# Binder edits against ribosome maturation factor RimP

The target was ribosome maturation factor RimP.

Target sequence: MVSENEIHQQINSYLKDENMELYDLNITNFPNISKVEIFIYSDAEVNLDTTSRLNKQLSRVIEEFGYEKGSYDMIVSSPGIERKLKTLRHYELSIGELIKIKLSNPIDDTYTFEGTLISVSDKSLHLKTVEGEFDINISEIKNAKVEFKQFKEKIKG

Starting binder sequence: QRLDAEEFKKREIFKGFTFIKRDGDILIFERDDLIVYAYLNKKGLITFIVHGLNPNSYFIFDLPDKNQ

All structures were predicted, and every binding outcome was computed from them rather than measured.

## Trial 1: Lys43→Tyr

Predicted binding to the target improved under Lys43→Tyr. The lysine, in a binder loop, had formed a salt bridge with target Glu82. The tyrosine gave that up and lay against target Ile81 and Phe148. An exposed salt bridge competes with water and is often worth little, so covering these nonpolar side chains with a ring was probably the better bargain. This variant became the working design.

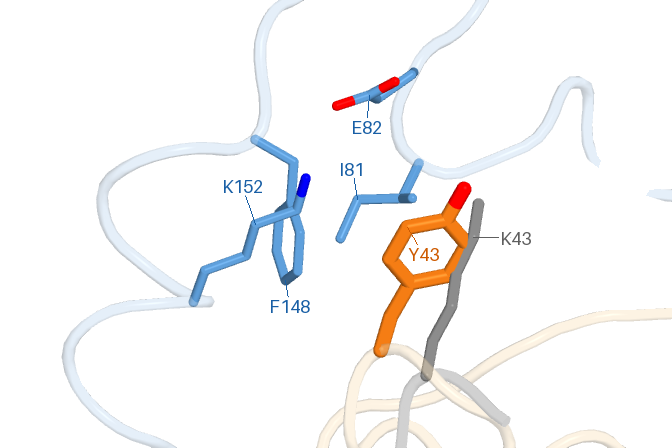
Lys43→Tyr, with the old side chain in gray, the new one in orange, and target Ile81, Glu82, Phe148 and Lys152 in blue. Dashes in these pictures mark polar contacts in a single prediction; the text follows the consensus of the predictions, so the two can differ.

## Trial 2: Phe61→Ile

After Phe61→Ile, modelled binding was worse than that of the working design. Phe61, on the binder's fifth strand, had rested against target Val46 and Leu48. Isoleucine still met Val46 and picked up target Thr51, but no longer reached Leu48. Nearby, binder Tyr58 gained contact with target Ile75, and binder Phe59 with target Ile40 and Val46, without making up the loss. Being hydrophobic was apparently not enough here, and the ring's length and flat face likely mattered. Phe61 was retained.

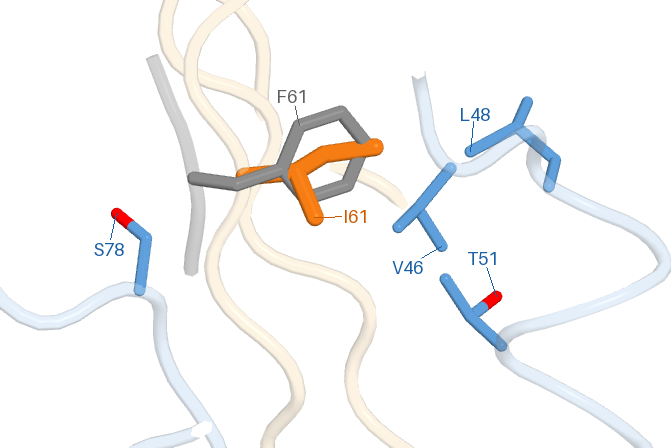
Phe61→Ile beside target Val46, Leu48, Thr51 and Ser78.

## Trial 3: Gly52→Asp/Asn54→Asp/Lys66→Arg

The Gly52→Asp/Asn54→Asp/Lys66→Arg variant outperformed the working design in predicted binding. Gly52, on the binder's fourth strand, had made no consistent contact, whereas Asp52 formed a hydrogen bond with target Ser52 and a salt bridge with target Lys56. In the following binder loop, Asn54 had only grazed target Asn55, while Asp54 made a backbone hydrogen bond to target Lys56. Near the binder's C-terminus, Arg66 paired with target Glu45, where the lysine had found no lasting partner.

New packing also appeared, with binder Leu34, Ser57 and Phe59 meeting target Ser52, Asn55 and Ile40, respectively. Better charge complementarity was a plausible reason for the gain, though this trial could not apportion the credit. All three edits were carried forward.

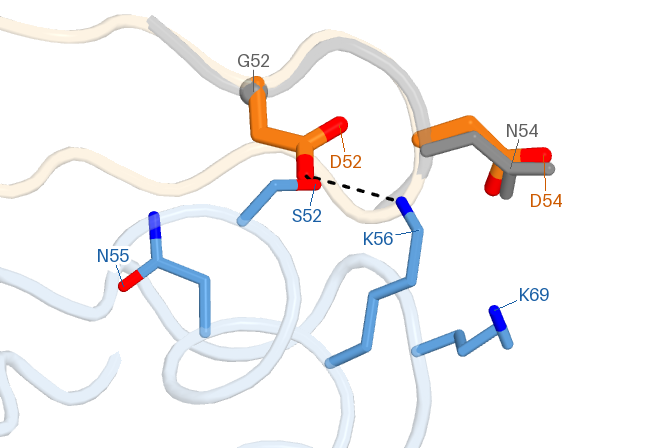
Gly52→Asp/Asn54→Asp with target Ser52, Asn55, Lys56 and Lys69.

## Trial 4: Arg66→His

For computed binding to the target, Arg66→His was inconsequential. Histidine, shorter and mostly uncharged at neutral pH, only brushed target Glu45, and the salt bridge disappeared. That ion pair therefore seemed to contribute little, which hinted that the previous gain owed more to one or both aspartates. The working design kept Arg66.

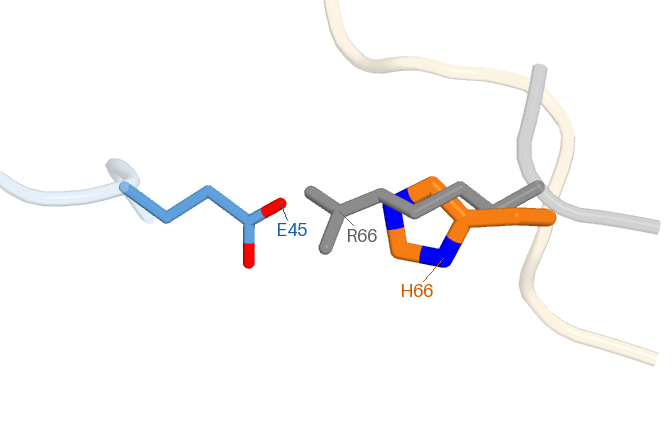
Arg66→His next to target Glu45.

## Trial 5: Ile13→Val/Phe17→Leu/Phe59→Leu

Think of Ile13→Val/Phe17→Leu/Phe59→Leu as neutral for predicted binding. The smaller binder loop residues Val13 and Leu17 both still reached target Leu48, and Val13 also met target Asn47. On the fifth strand, binder Leu59 held on to target Thr51, Asn55 and Val76 but lost the ring's contacts with Ile40, Val46 and Leu54.

The surroundings adjusted. Binder Arg11 formed a salt bridge with target Glu45, and binder Arg31 came against target Leu48 as binder Val36 left it. Binder Asp52 switched its hydrogen bond from target Ser52 to Asn55, and binder Leu34 also lost touch with that serine. Smaller nonpolar side chains were thus tolerated together, perhaps because the new contacts offset the lost ones. None of the edits was kept.

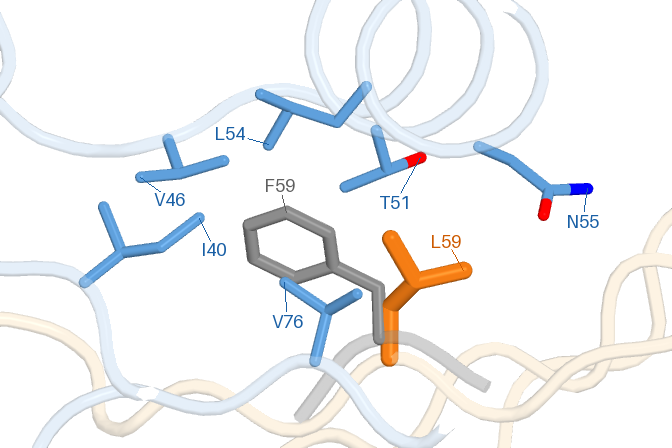
Phe59→Leu among target Ile40, Val46, Thr51, Leu54, Asn55 and Val76.

## Trial 6: Leu34→Phe

The computed verdict on Leu34→Phe was essentially unchanged binding. From the binder's third strand, either side chain leaned on target Ser52, while elsewhere binder Ser57 lost its hydrogen bond to target Asn55. The ring found no additional partner, and a small polar serine presumably offered it little more to bury. Leu34 stayed.

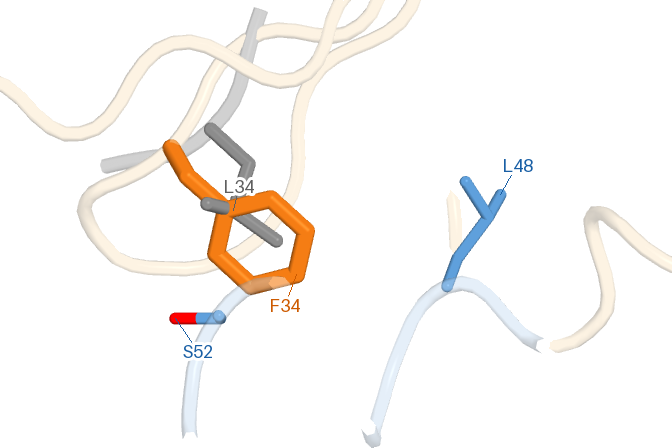
Leu34→Phe with target Leu48 and Ser52.

## Trial 7: Phe61→Ser

Under Phe61→Ser, predicted binding was severely impaired. In the working design the ring sat against target Val46, Leu48 and Thr51. With serine, the binder could not be placed reliably on the target, so no new contacts could be read. Taken with isoleucine, this suggested a graded dependence on nonpolar bulk: a smaller hydrophobic residue was costly, and a tiny polar one far more so. The edit was dropped.

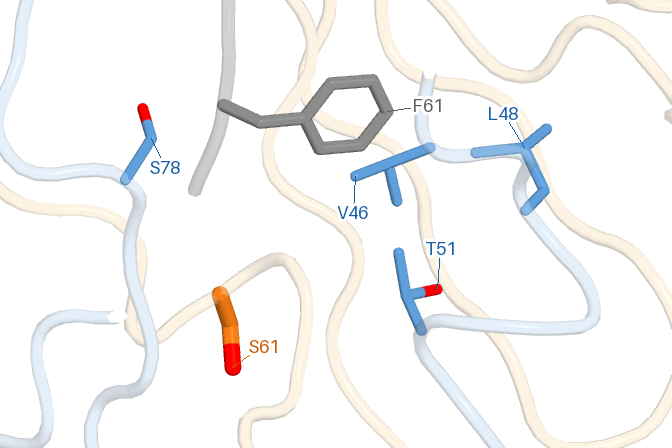
Phe61→Ser, laid onto the working design's pose, with target Val46, Leu48, Thr51 and Ser78.

## Trial 8: Pro55→Thr

After Pro55→Thr, modelled binding was far better than that of the working design. In the loop leading into the binder's fifth strand, threonine touched target Lys56 and Ser59 just as proline had. Binder Tyr58 gained a backbone hydrogen bond to target Asn55. Meanwhile, binder Asp52 lost its hydrogen bond to target Ser52, binder Asp54 its backbone bond to target Lys56, and binder Ser57 its packing against target Asn55.

These exchanges did not explain so large a gain. Proline restricts the backbone and lacks an amide hydrogen, so replacing it may have let the adjoining strand settle more comfortably against the target. Thr55 joined the working design.

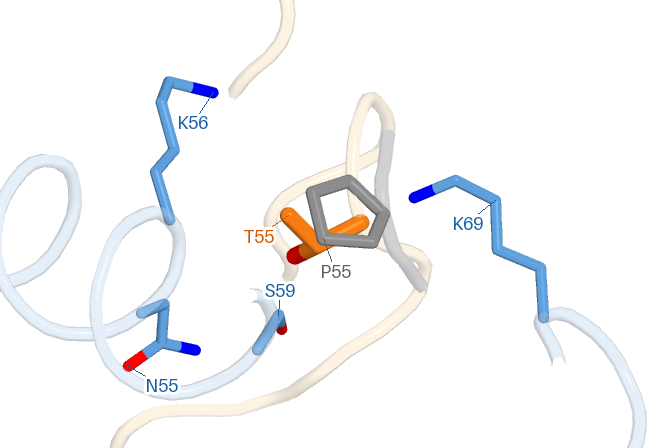
Pro55→Thr near target Asn55, Lys56, Ser59 and Lys69.

## Trial 9: Phe59→Trp/Ile60→Lys/Phe61→Arg

The Phe59→Trp/Ile60→Lys/Phe61→Arg variant fell far short of the working design in predicted binding. Binder Phe59 had nestled among target Ile40, Val46, Thr51, Leu54, Asn55 and Val76, with binder Phe61 covering the adjacent patch. Between them, binder Ile60 had lain against target Ile75 while its backbone paired with target Val76 and Ser78.

The variant gave no trustworthy model of the complex. Putting positive charges on this largely nonpolar surface would carry a desolvation cost, and tryptophan might have crowded its site, but these effects could not be separated. The edits were discarded.

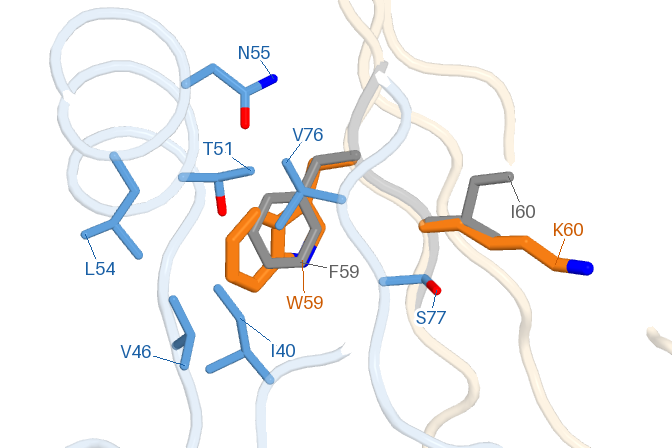
Phe59→Trp/Ile60→Lys with target Ile40, Val46, Thr51, Leu54, Asn55, Val76 and Ser77.

## Trial 10: Asp33→Glu/Val36→Gln/Tyr43→Glu

For computed binding, Asp33→Glu/Val36→Gln/Tyr43→Glu was very harmful. Binder loop residue Asp33 had formed a salt bridge with target Lys56, and Val36, on the binder's third strand, had touched target Leu48. Binder Tyr43 by then covered target Ile81, Glu82 and Phe148 and hydrogen-bonded to that glutamate.

The variant's placement was too uncertain to assign contacts. Binder Glu43 could have repelled target Glu82, and binder Gln36 would have set a polar amide beside a leucine. Asp33→Glu preserved the charge and looked the mildest, although it was not tested alone. None was adopted.

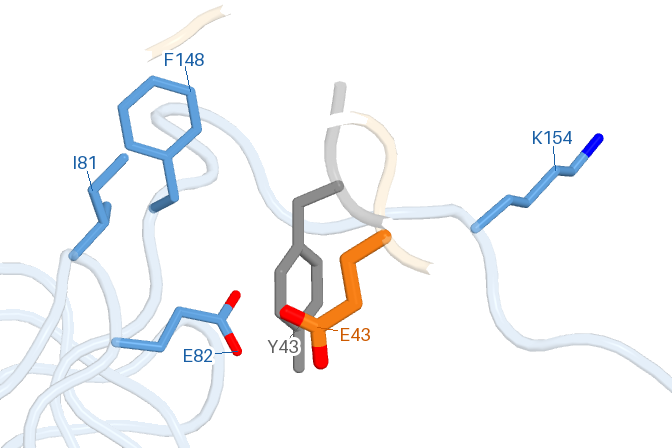
Tyr43→Glu with target Ile81, Glu82, Phe148 and Lys154.

## Trial 11: Asp65→Asn

Asp65→Asn can be thought of as a neutral edit for predicted binding. Neither side chain at this binder loop position engaged the target consistently, which probably explained why removing the charge mattered so little. Binder Tyr58 slipped away from target Ile75 at no evident cost. Asp65 remained.

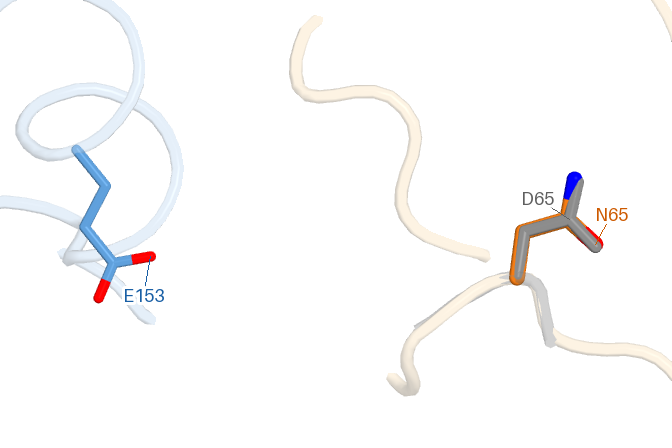
Asp65→Asn shown with target Glu153.

## Trial 12: Tyr58→Ile/Phe59→Asn/Leu63→Ser

The verdict on Tyr58→Ile/Phe59→Asn/Leu63→Ser was greatly reduced predicted binding. All three lay on the binder's fifth strand. Ile58 preserved the backbone pairing with target Met74 and Val76, but lost the packing against target Ile75 and the backbone hydrogen bond to target Asn55. Binder Asn59 touched target Thr51 and hydrogen-bonded to Asn55, abandoning the ring's nonpolar partners. Binder Ser63 lost the leucine's contact with target Glu45.

Farther away, binder Asp33 and Asp52 lost their salt bridges to target Lys56, and binder Thr55 left target Ser59. Strand pairing was apparently insufficient without the side-chain packing around it, though no single edit could be blamed. The working design stood.

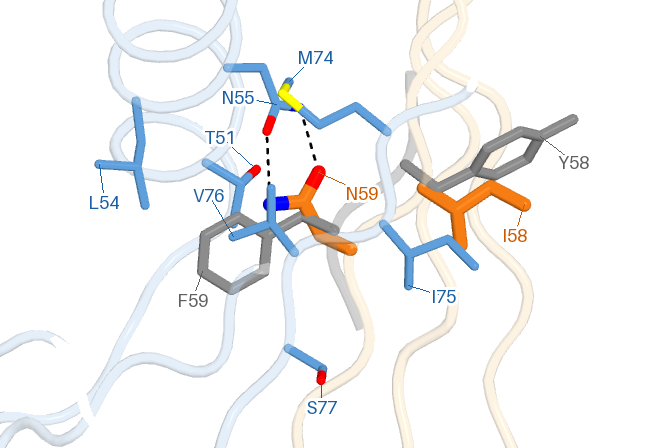
Tyr58→Ile/Phe59→Asn with target Thr51, Leu54, Asn55, Met74, Ile75, Val76 and Ser77.

## Trial 13: Tyr43→Trp

Modelled binding was preserved under Tyr43→Trp. The indole covered target Ile81, Glu82 and Phe148 as tyrosine had, but without the hydrogen bond to Glu82. This fitted the idea that the site mainly rewarded an aromatic face, with the hydroxyl dispensable and extra size of no clear use. Tyr43 was retained.

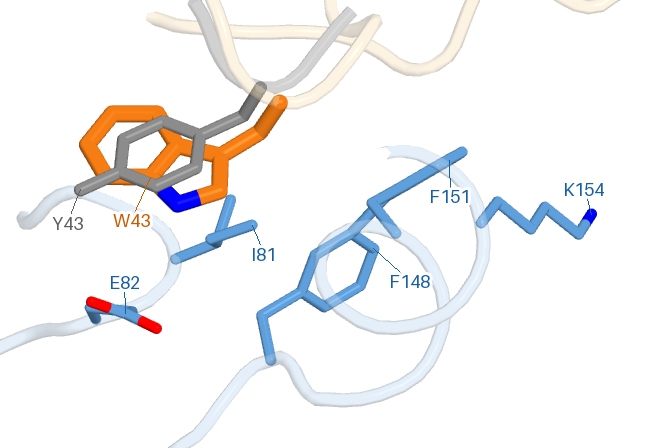
Tyr43→Trp beside target Ile81, Glu82, Phe148, Phe151 and Lys154.

## Trial 14: Arg66→His

For predicted binding, Arg66→His, now in a binder carrying Thr55, made little difference. The salt bridge with target Glu45 again dwindled to a glancing touch. The same result in a second background strengthened the inference that this pair was optional. Arg66 stayed in place.

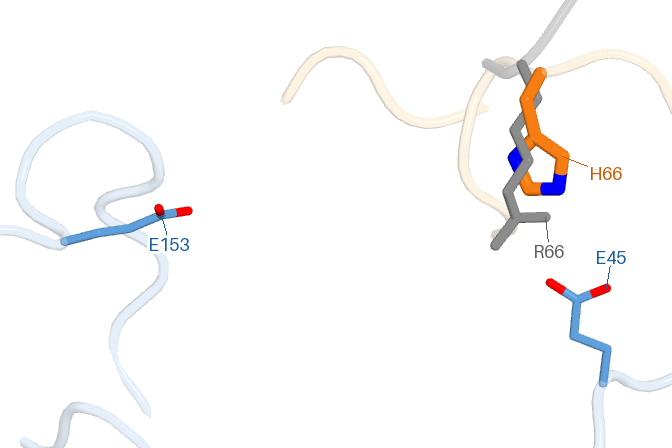
Arg66→His with target Glu45 and Glu153.

## Trial 15: Ile13→Val

The Ile13→Val variant roughly matched the working design in computed binding. Valine, one carbon smaller, still reached target Leu48 from its binder loop. Binder Phe14, Phe17, Val36 and Phe61 also surrounded that leucine, so a small trim was probably easy to absorb. The edit was not carried forward.

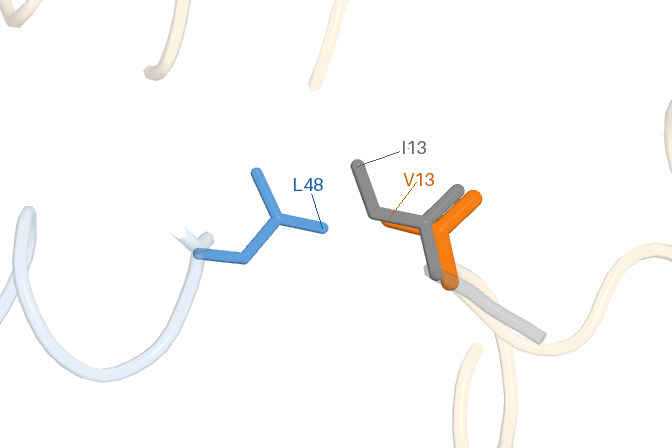
Ile13→Val next to target Leu48.

## Trial 16: Asp54→Gln/Ser57→Val/Asp65→Lys

The predicted verdict on Asp54→Gln/Ser57→Val/Asp65→Lys was reduced binding. In the working design, binder Asp54 formed a salt bridge with target Lys56, whereas Gln54 found no stable partner. On the fifth strand, binder Val57 kept the serine's contact with target Met74 but replaced its hydrogen bond to target Asn55 with simple packing. Binder position 65 remained unengaged.

Binder Asp33 and Asp52 also lost their salt bridges to target Lys56. Binder Asp52 and Thr55 picked up target Asn55, and the threonine left target Ser59. Disruption of the acidic cluster around the target lysine was a plausible cause of the decline, although the edits were not tested separately. They were not kept.

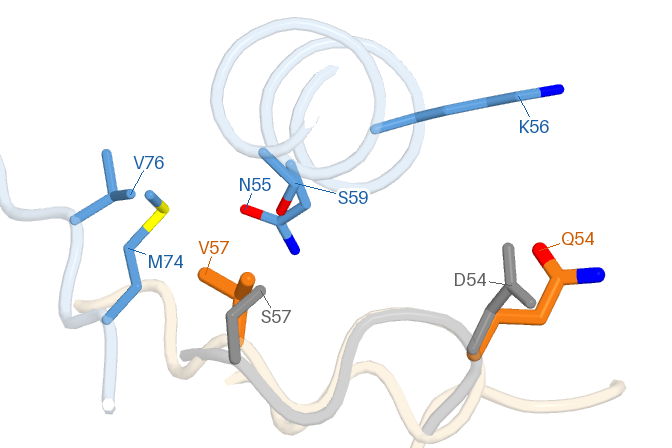
Asp54→Gln/Ser57→Val with target Asn55, Lys56, Ser59, Met74 and Val76.

## The resulting design

The best design overall came from trial 8 and carried Lys43→Tyr/Gly52→Asp/Asn54→Asp/Pro55→Thr/Lys66→Arg. It was predicted to bind far better than the starting binder, and its interface was modelled with confidence.

Final binder sequence: QRLDAEEFKKREIFKGFTFIKRDGDILIFERDDLIVYAYLNKYGLITFIVHDLDTNSYFIFDLPDRNQ

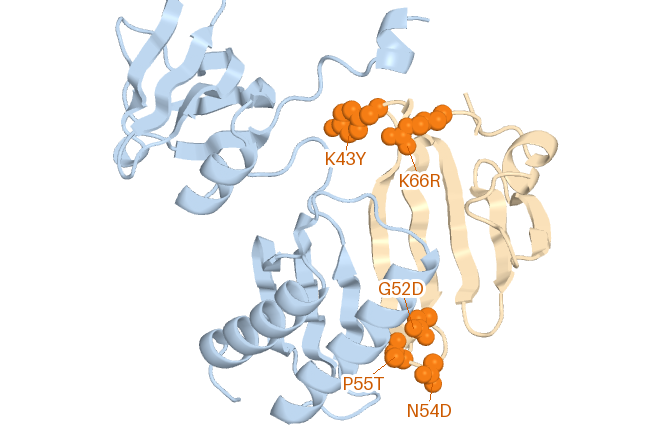
The whole final complex, with the target in pale blue, the binder in pale orange, and the side chains that differ from the start as orange spheres.

## What RimP wants from a binder

The predictions favored a binder strand whose backbone, at positions 58 and 60, paired with target Met74, Val76 and Ser78, supported by nonpolar side chains. Binder position 61 had the clearest preference, with phenylalanine beating both isoleucine and serine against target Val46, Leu48 and Thr51. Position 59 suited phenylalanine and tolerated leucine in one combination. Hydrophobic binder residues at 13, 14, 17 and 36 enclosed target Leu48, with some latitude in size at 13 and 17.

Around this core, the models favored tyrosine or tryptophan at binder position 43, facing target Ile81 and Phe148, and strongly preferred threonine to proline at binder position 55. The best design also gathered binder Asp33, Asp52 and Asp54 around target Lys56. Binder positions 34, 65 and 66 were indifferent to the single edits tried.

The predictions argued against shrinking binder Phe61. On the less direct evidence of combined edits, they also argued against placing polar or charged side chains at binder positions 36 and 59 to 61, setting an acid opposite target Glu82, or depriving target Lys56 of its acidic partners.